Researcher: A lone phenylalanine stands among the glutamines of a mostly helical site on our target, the DNA-binding protein HXS53_08955 from unclassified Theionarchaea.

The target sequence is: MDDIEEIRRKKMEELKSQQEQEQASIQEEIQKQMVLKQILDPAARERLARIKMANPTYGEQIEAVLFQLLQSGRIKAKLTEETFKQLIRQVFGSKKKDFHIERR

The starting binder, a nanobody, is: QLQLVESGGGLVQAGGSMRLSCAASGSISGYTTGWHRQAPGKQRELVAAIAGGFAIYDDSVKGRFTISRDNTKNTVYLQMNSLKVEDTAVYYCARDSKGSPFSWSYWGQGTQVTVSS

Modelled complex:
């Protein structure tokens, strides 16, 4: 009887924790979109949205780069679509083309 | 380990102004520092953030609130003008972790802001 009550209690705690994790993920996405709206012009935001729809993993990598640049102080003004496209090419195009396997 | 201490809250009449301060015990350079608020019965929401000197605002406070940072004092400010009753909340300062700009890892204890009509 006590074991059954302990199992129920742990199940309730797991469900509550899952709900809290889901709520935190929703808040993180809201905050992410709030920031993107203010660092990207509308056309750049639409381009990122299309990229995320076609390739969610790639879209998330682009967002991570944008936030790193923001925190390091390298974003001085809202990015235009043109500047955003150039950034993508510089960061992801070069990385995909310029890998080397050298130990030293 | 990093400690954040808010100050400057209190009671103010609608249309008034108030300035909040958030003093950090360590460096805030290279991080995102944000002001959040939680009104009774509502979820905590991000109000304003500053990263690399770039200021970001929720639409509900844009044009009325100004976030700023003093790196030499490790302090972030929130200047609140044209206050409304709906701005009544506990205001929290938070800083993220490097590389995780929305994982608010450090929180202050909060300061109450009450706007009376």
């Amino acid at each position: 009887m006590d074991d059954i009550e302990e199992i129920r209690r742990k199940k309730m705690e797991e469900l509550k924790s899952q709900q809290e994790q889901e709520q935190a993920s929703i808040q993180e996405e809201i905050q992410k979109q709030m920031v993107l709206k203010q660092i990207l012009d509308p056309a750049a935001r639409e381009r990122l949205a299309r990229i995320k729809m076609a390739n969610p993993t790639y879209g998330e990598q682009i967002e991570a780069v944008l936030f790193q640049l923001l925190q390091s102080g390298r974003i001085k003004a809202k990015l235009t679509e043109e500047t955003f496209k150039q950034l993508i090419r510089q960061v992801f195009g070069s990385k995909k083309k310029d890998f080397h396997i050298e130990r030293r | 380990q990093l400690q954040l201490v808010e100050s400057g809250g209190g009671l103010v009449q609608a249309g008034g102004s108030m300035r909040l301060s958030c003093a950090a015990s360590g460096s805030i350079s290279g991080y995102t520092t944000g002001w959040h608020r939680q009104a009774p019965g509502k979820q905590r929401e991000l109000v304003a953030a500053i990263a690399g000197g770039f200021a970001i605002y929720d639409d509900s406070v844009k044009g009325r609130f100004t976030i700023s940072r003093d790196n030499t004092k490790n302090t972030v400010y929130l200047q609140m003008n044209s206050l409304k009753v709906e701005d009544t909340a506990v205001y929290y300062c938070a800083r993220d972790s490097k590389g995780s700009p929305f994982s608010w890892s450090y929180w202050g204890q909060g300061t109450q802001v009450t706007v009376s009509s």

Modeller: Everything said here about binding comes from computed structures and outcomes, not measurements. Numbering runs sequentially along each chain, without an antibody scheme.

Researcher: In the binder's CDR2 loop, I56 rests against target M34, V35 and Q38. What does I to Y at position 56 do?

Modeller: The mutant comes out behind the starting design in the prediction. Tyrosine keeps only target M34, and binder F54 loses target K76 and A77. The ring probably fits this helix surface poorly.

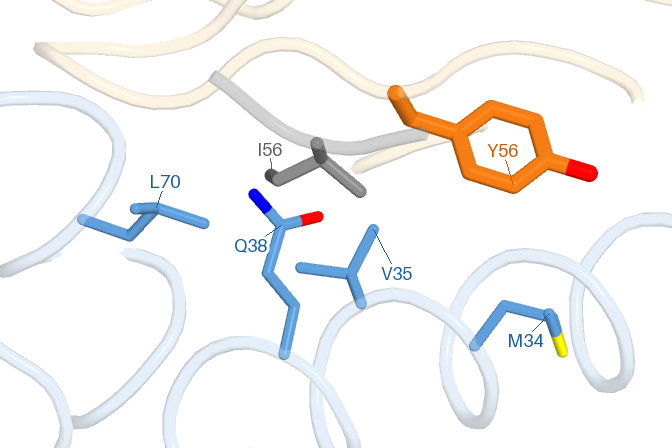
I to Y at position 56, with the old side chain gray, the new one orange, and target M34, V35, Q38 and L70 blue. Each close-up shows one of several predicted models, with close polar atoms joined by dashes; the text follows the consensus of the predictions, so the two can differ.

Researcher: And I to L at position 56, against the same patch?

Modeller: That also falls behind. Leucine likewise retains only target M34, suggesting that isoleucine's branching near the backbone matters more than hydrophobicity alone. The start remains the incumbent, our best design so far.

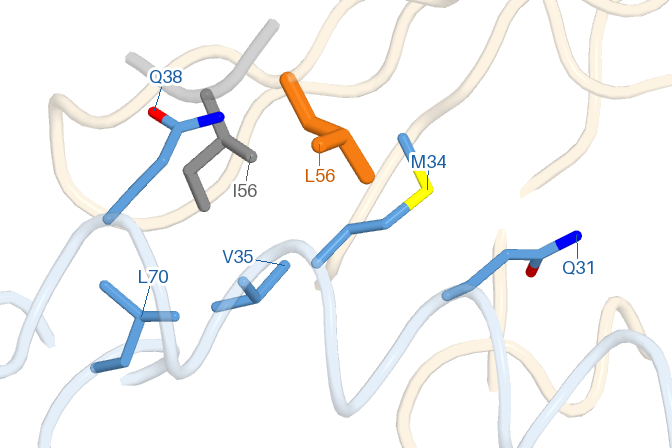
I to L at position 56, beside target Q31, M34, V35, Q38 and L70.

Researcher: In CDR3, S97 only grazes target Q71. What about S to E at position 97?

Modeller: It comes out level and is not kept. Binder G99 gains a backbone hydrogen bond to target Q71, but the glutamate itself stays peripheral, which may be why its charge matters little.

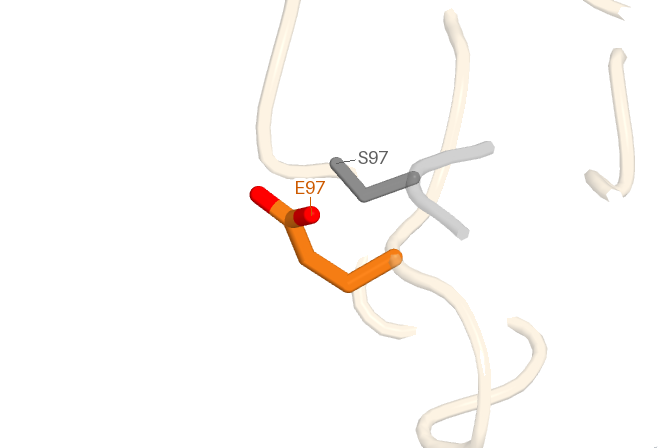
S to E at position 97, with no target residue near enough to draw.

Researcher: CDR2's A51 touches target L70 and Q71. How does A to L at position 51 fare?

Modeller: About even with the incumbent, so alanine stays. Leucine additionally reaches target V35 and F67, and the backbone of binder A55 hydrogen-bonds to target Q38. The added contact brings no predicted advantage.

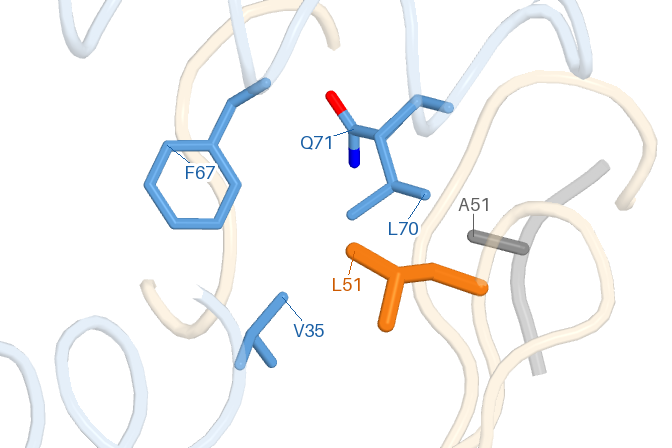
A to L at position 51, with target V35, F67, L70 and Q71.

Researcher: F54, also in CDR2, lies against target Q38, I39, L70, I75, K76 and A77. What follows from F to Q at position 54?

Modeller: This mutant comes out ahead in the prediction and becomes the incumbent. Glutamine still touches target L70 and hydrogen-bonds to target Q38 and the backbone of I75 and K76, though binder A51 loses target Q71. An amide can satisfy exposed loop backbone as a phenyl ring cannot, which probably explains the gain.

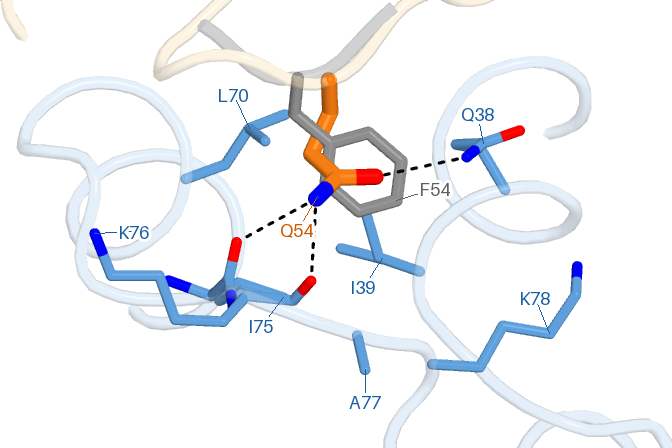
F to Q at position 54, among target Q38, I39, L70, I75, K76 and A77.

Researcher: CDR3's D96 hydrogen-bonds to target Q71. What happens with D to T at position 96?

Modeller: The prediction is essentially unchanged, and aspartate stays. Threonine hardly reaches target Q71, so that bond seems dispensable.

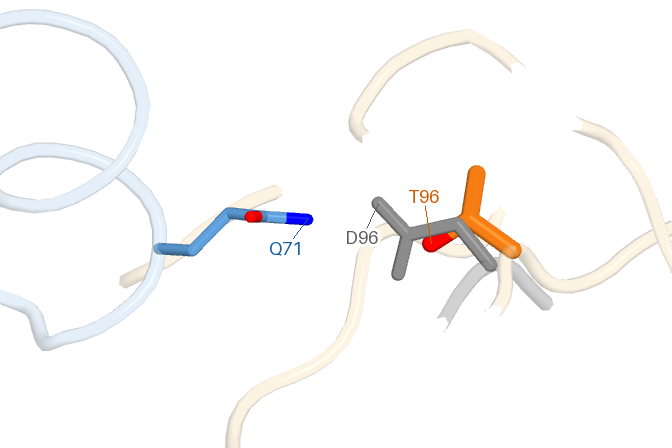
D to T at position 96, near target Q71.

Researcher: And D to L at position 96, starting from that same bond?

Modeller: Level again, and not carried forward. Leucine only brushes target Q71. Perhaps the aspartate's bond just repays the cost of taking water away from its charge.

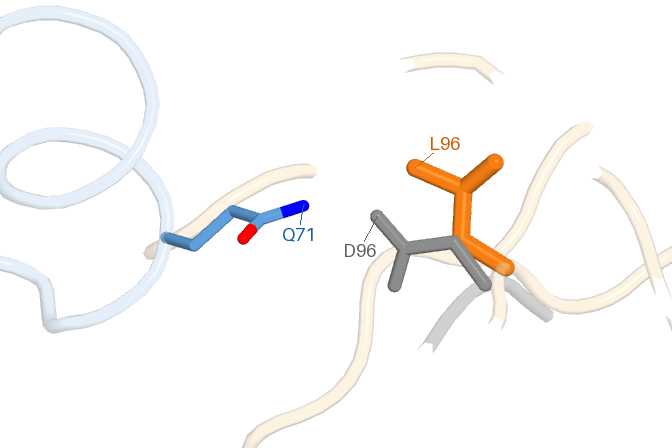
D to L at position 96, near target Q71.

Researcher: P101 in CDR3 sits against the target's phenylalanine, F67. What about P to D at position 101?

Modeller: It comes out far behind. Aspartate finds no stable contact, and binder F102 loses target K32. A carboxylate is probably a poor substitute for proline's nonpolar ring beside an aromatic side chain.

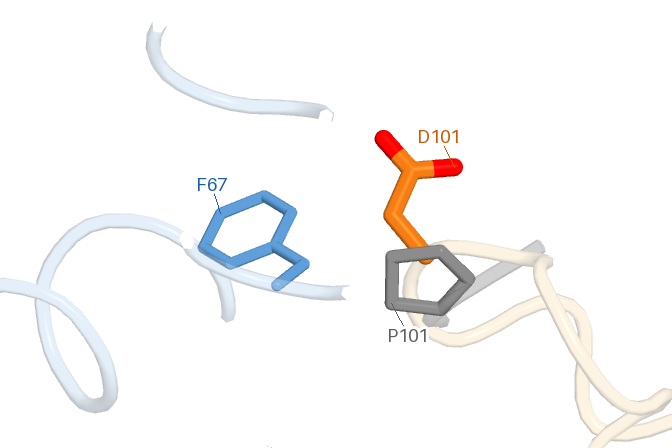
P to D at position 101, beside target F67.

Researcher: CDR2's G52 skims target L70, Q71, G73 and I75. How does G to Q at position 52 do?

Modeller: The prediction puts it behind. The new glutamine meets target G73, while binder Q43, D58 and S97 gain contacts with target Q27, M34 and Q71, respectively. However, hydrogen bonds from binder T32 to target Q71 and binder Q54 to target I75 disappear, as does binder F102's contact with target K32. A side chain here may displace the loop, and glycine stays.

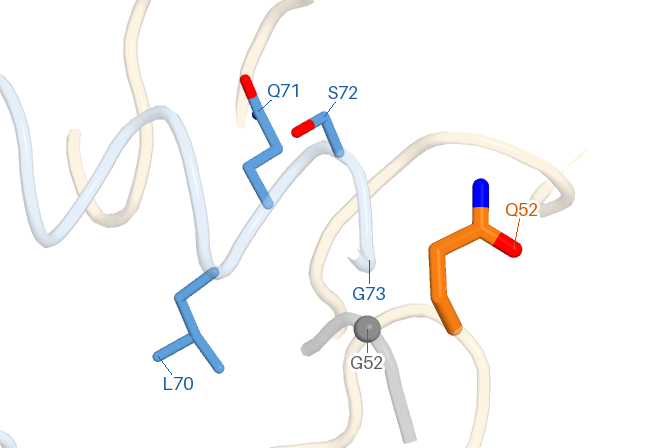
G to Q at position 52, with target L70, Q71, S72 and G73.

Researcher: Binder A51 now rests on target L70 alone. What does A to S at position 51 give?

Modeller: A mutant that comes out ahead and takes over as incumbent. Serine keeps target L70. The backbone of binder S97 gains a hydrogen bond to target Q71 as binder T32 loses its own, and binder F102 leaves target K32. The small polar residue may let the loops settle differently, but those shifts also accompany the change at position 52, so they don't explain the gain alone.

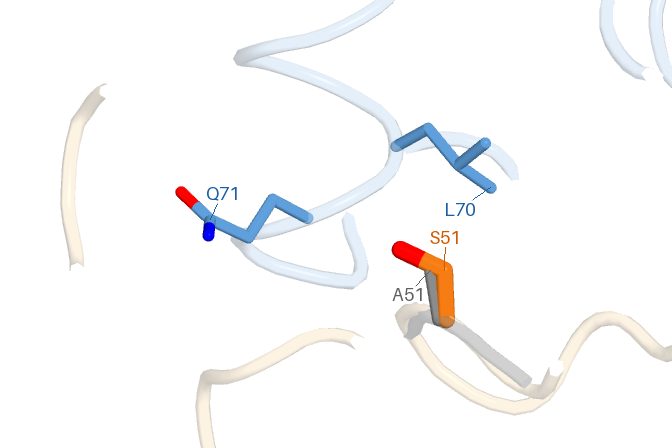
A to S at position 51, beside target L70 and Q71.

Researcher: Binder Q54 touches target L70 and bonds to target Q38 and the I75 and K76 backbone. What about Q to S at position 54?

Modeller: That lands far behind in the prediction. Serine makes only glancing contact with target L70 and I75. Although polar, it is probably too short to bridge helix and loop.

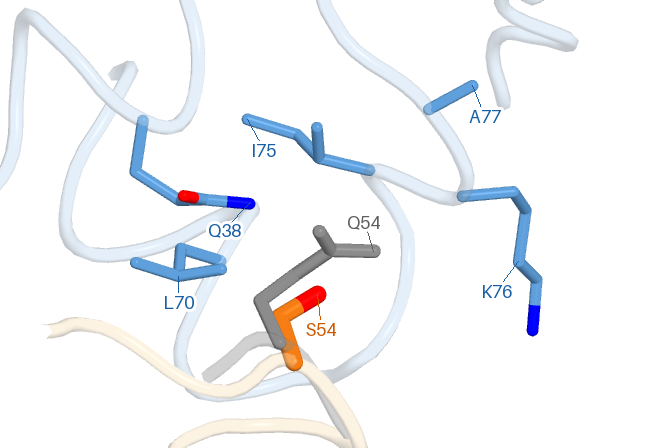
Q to S at position 54, among target Q38, L70, I75, K76 and A77.

Researcher: In the incumbent, P101 lies against target F67, Q68 and Q71. What happens with P to Q at position 101?

Modeller: It comes out far behind. Glutamine keeps only target F67, binder Q43 loses target Q23, and binder S97 loses its backbone bond to target Q71. Since a neutral replacement also suffers, charge is unlikely to be the whole story here.

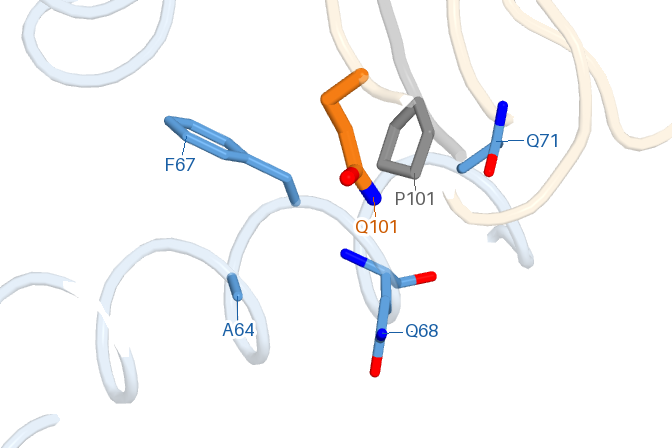
P to Q at position 101, with target A64, F67, Q68 and Q71.

Researcher: CDR2's A55 has only marginal contact with target Q38. How does A to K at position 55 fare?

Modeller: It comes out ahead in the prediction, and lysine joins the incumbent. Its contact with target Q38 is just as marginal, so the contacts don't explain the improvement.

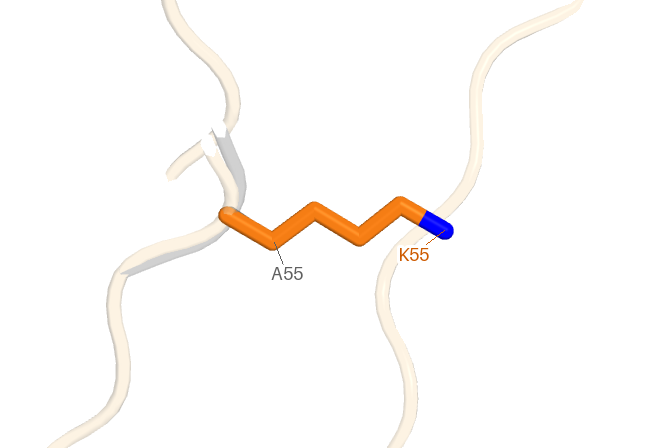
A to K at position 55, with no target residue near enough to draw.

Researcher: What about P to I at position 101, where proline still meets target F67, Q68 and Q71?

Modeller: This mutant falls far behind. Isoleucine touches target V35 and Q71 but misses F67. Binder F102 regains target K32, yet binder Q43 loses target Q27, and binder Q54 and G99 lose hydrogen bonds to target Q38 and Q68, respectively. With charged, polar and hydrophobic replacements all trailing, proline's ring shape and backbone restraint are probably what count.

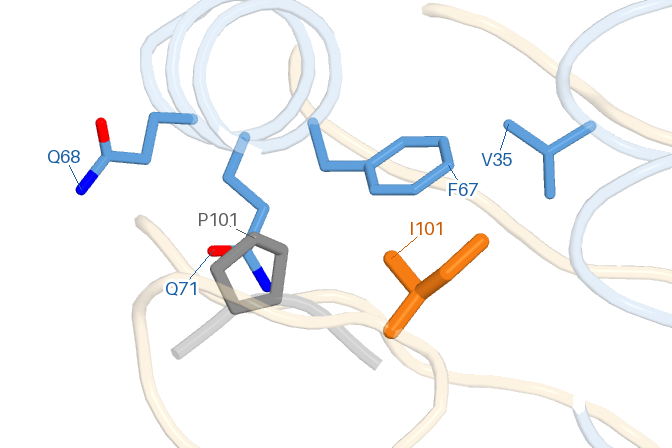
P to I at position 101, with target V35, F67, Q68 and Q71.

Researcher: T32 in CDR1 now scarcely reaches target Q71. What does T to Q at position 32 do?

Modeller: The prediction places it far behind. Glutamine engages target Q71 no better, and binder backbone bonds vanish from S97 to target Q71 and from G99 to target Q68 and Q71. The longer side chain may nudge CDR3 out of place.

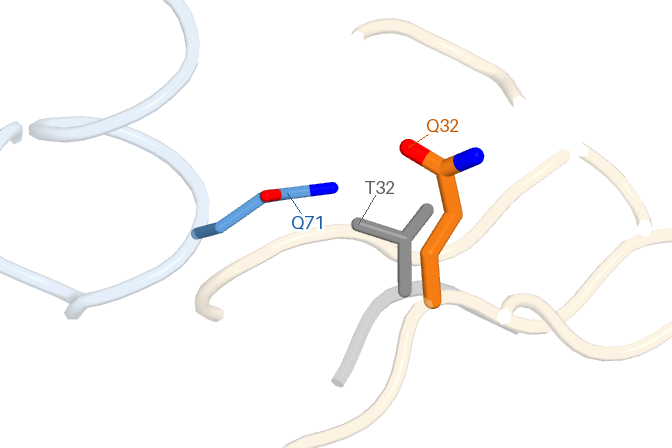
T to Q at position 32, near target Q71.

Researcher: CDR3's S100 grazes target Q71. How about S to T at position 100?

Modeller: It comes out level, so serine stays. Threonine also just grazes target Q71, suggesting that its extra methyl group has little to meet.

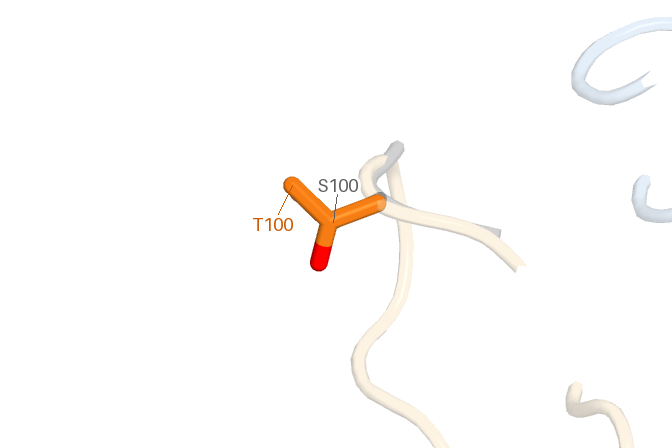
S to T at position 100, with no target residue near enough to draw.

Researcher: Which design is best overall?

Modeller: The one combining A to S at position 51, F to Q at position 54 and A to K at position 55, all in CDR2. It comes out far ahead of the start, with a confidently predicted interface.

Its sequence is: QLQLVESGGGLVQAGGSMRLSCAASGSISGYTTGWHRQAPGKQRELVAAISGGQKIYDDSVKGRFTISRDNTKNTVYLQMNSLKVEDTAVYYCARDSKGSPFSWSYWGQGTQVTVSS

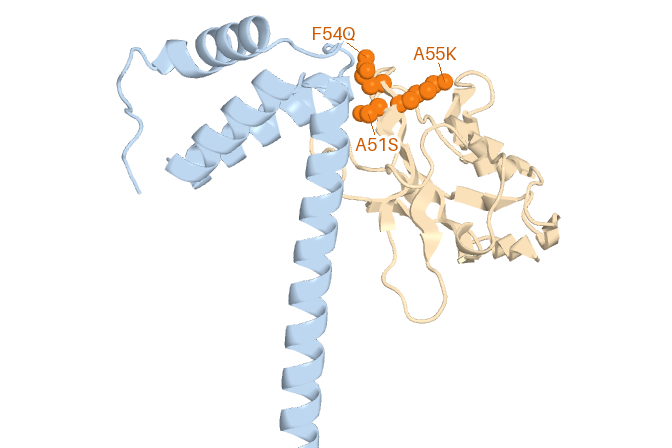
The whole final complex, with the target pale blue, the binder pale orange and the side chains that differ from the start as orange spheres.

Researcher: What does this target want from a binder?

Modeller: In CDR2, the predictions favor glutamine at 54, long enough to link target Q38 with the backbone of I75 and K76, and isoleucine at 56 against target M34, V35 and Q38. They also favor serine at 51, glycine at 52 and lysine at 55, for less certain reasons. In CDR3, they favor proline at 101 against target F67, with nearby binder backbone bonding to target Q68 and Q71.

Other modelled contacts go untested. Binder F102 lies against target Q31, V35 and L70, binder W104 bonds to target Q31, and binder D58 touches target M34. From the framework, Q43 meets target Q23 and Q27, L46 meets target Q31 and M34, and D59 forms a salt bridge with target K37.

Binder positions 96, 97 and 100 tolerate the changes tried, without benefit. The predictions argue against replacing the binder's P101, shortening Q54, putting leucine or tyrosine at 56, or lengthening T32 or G52 to glutamine.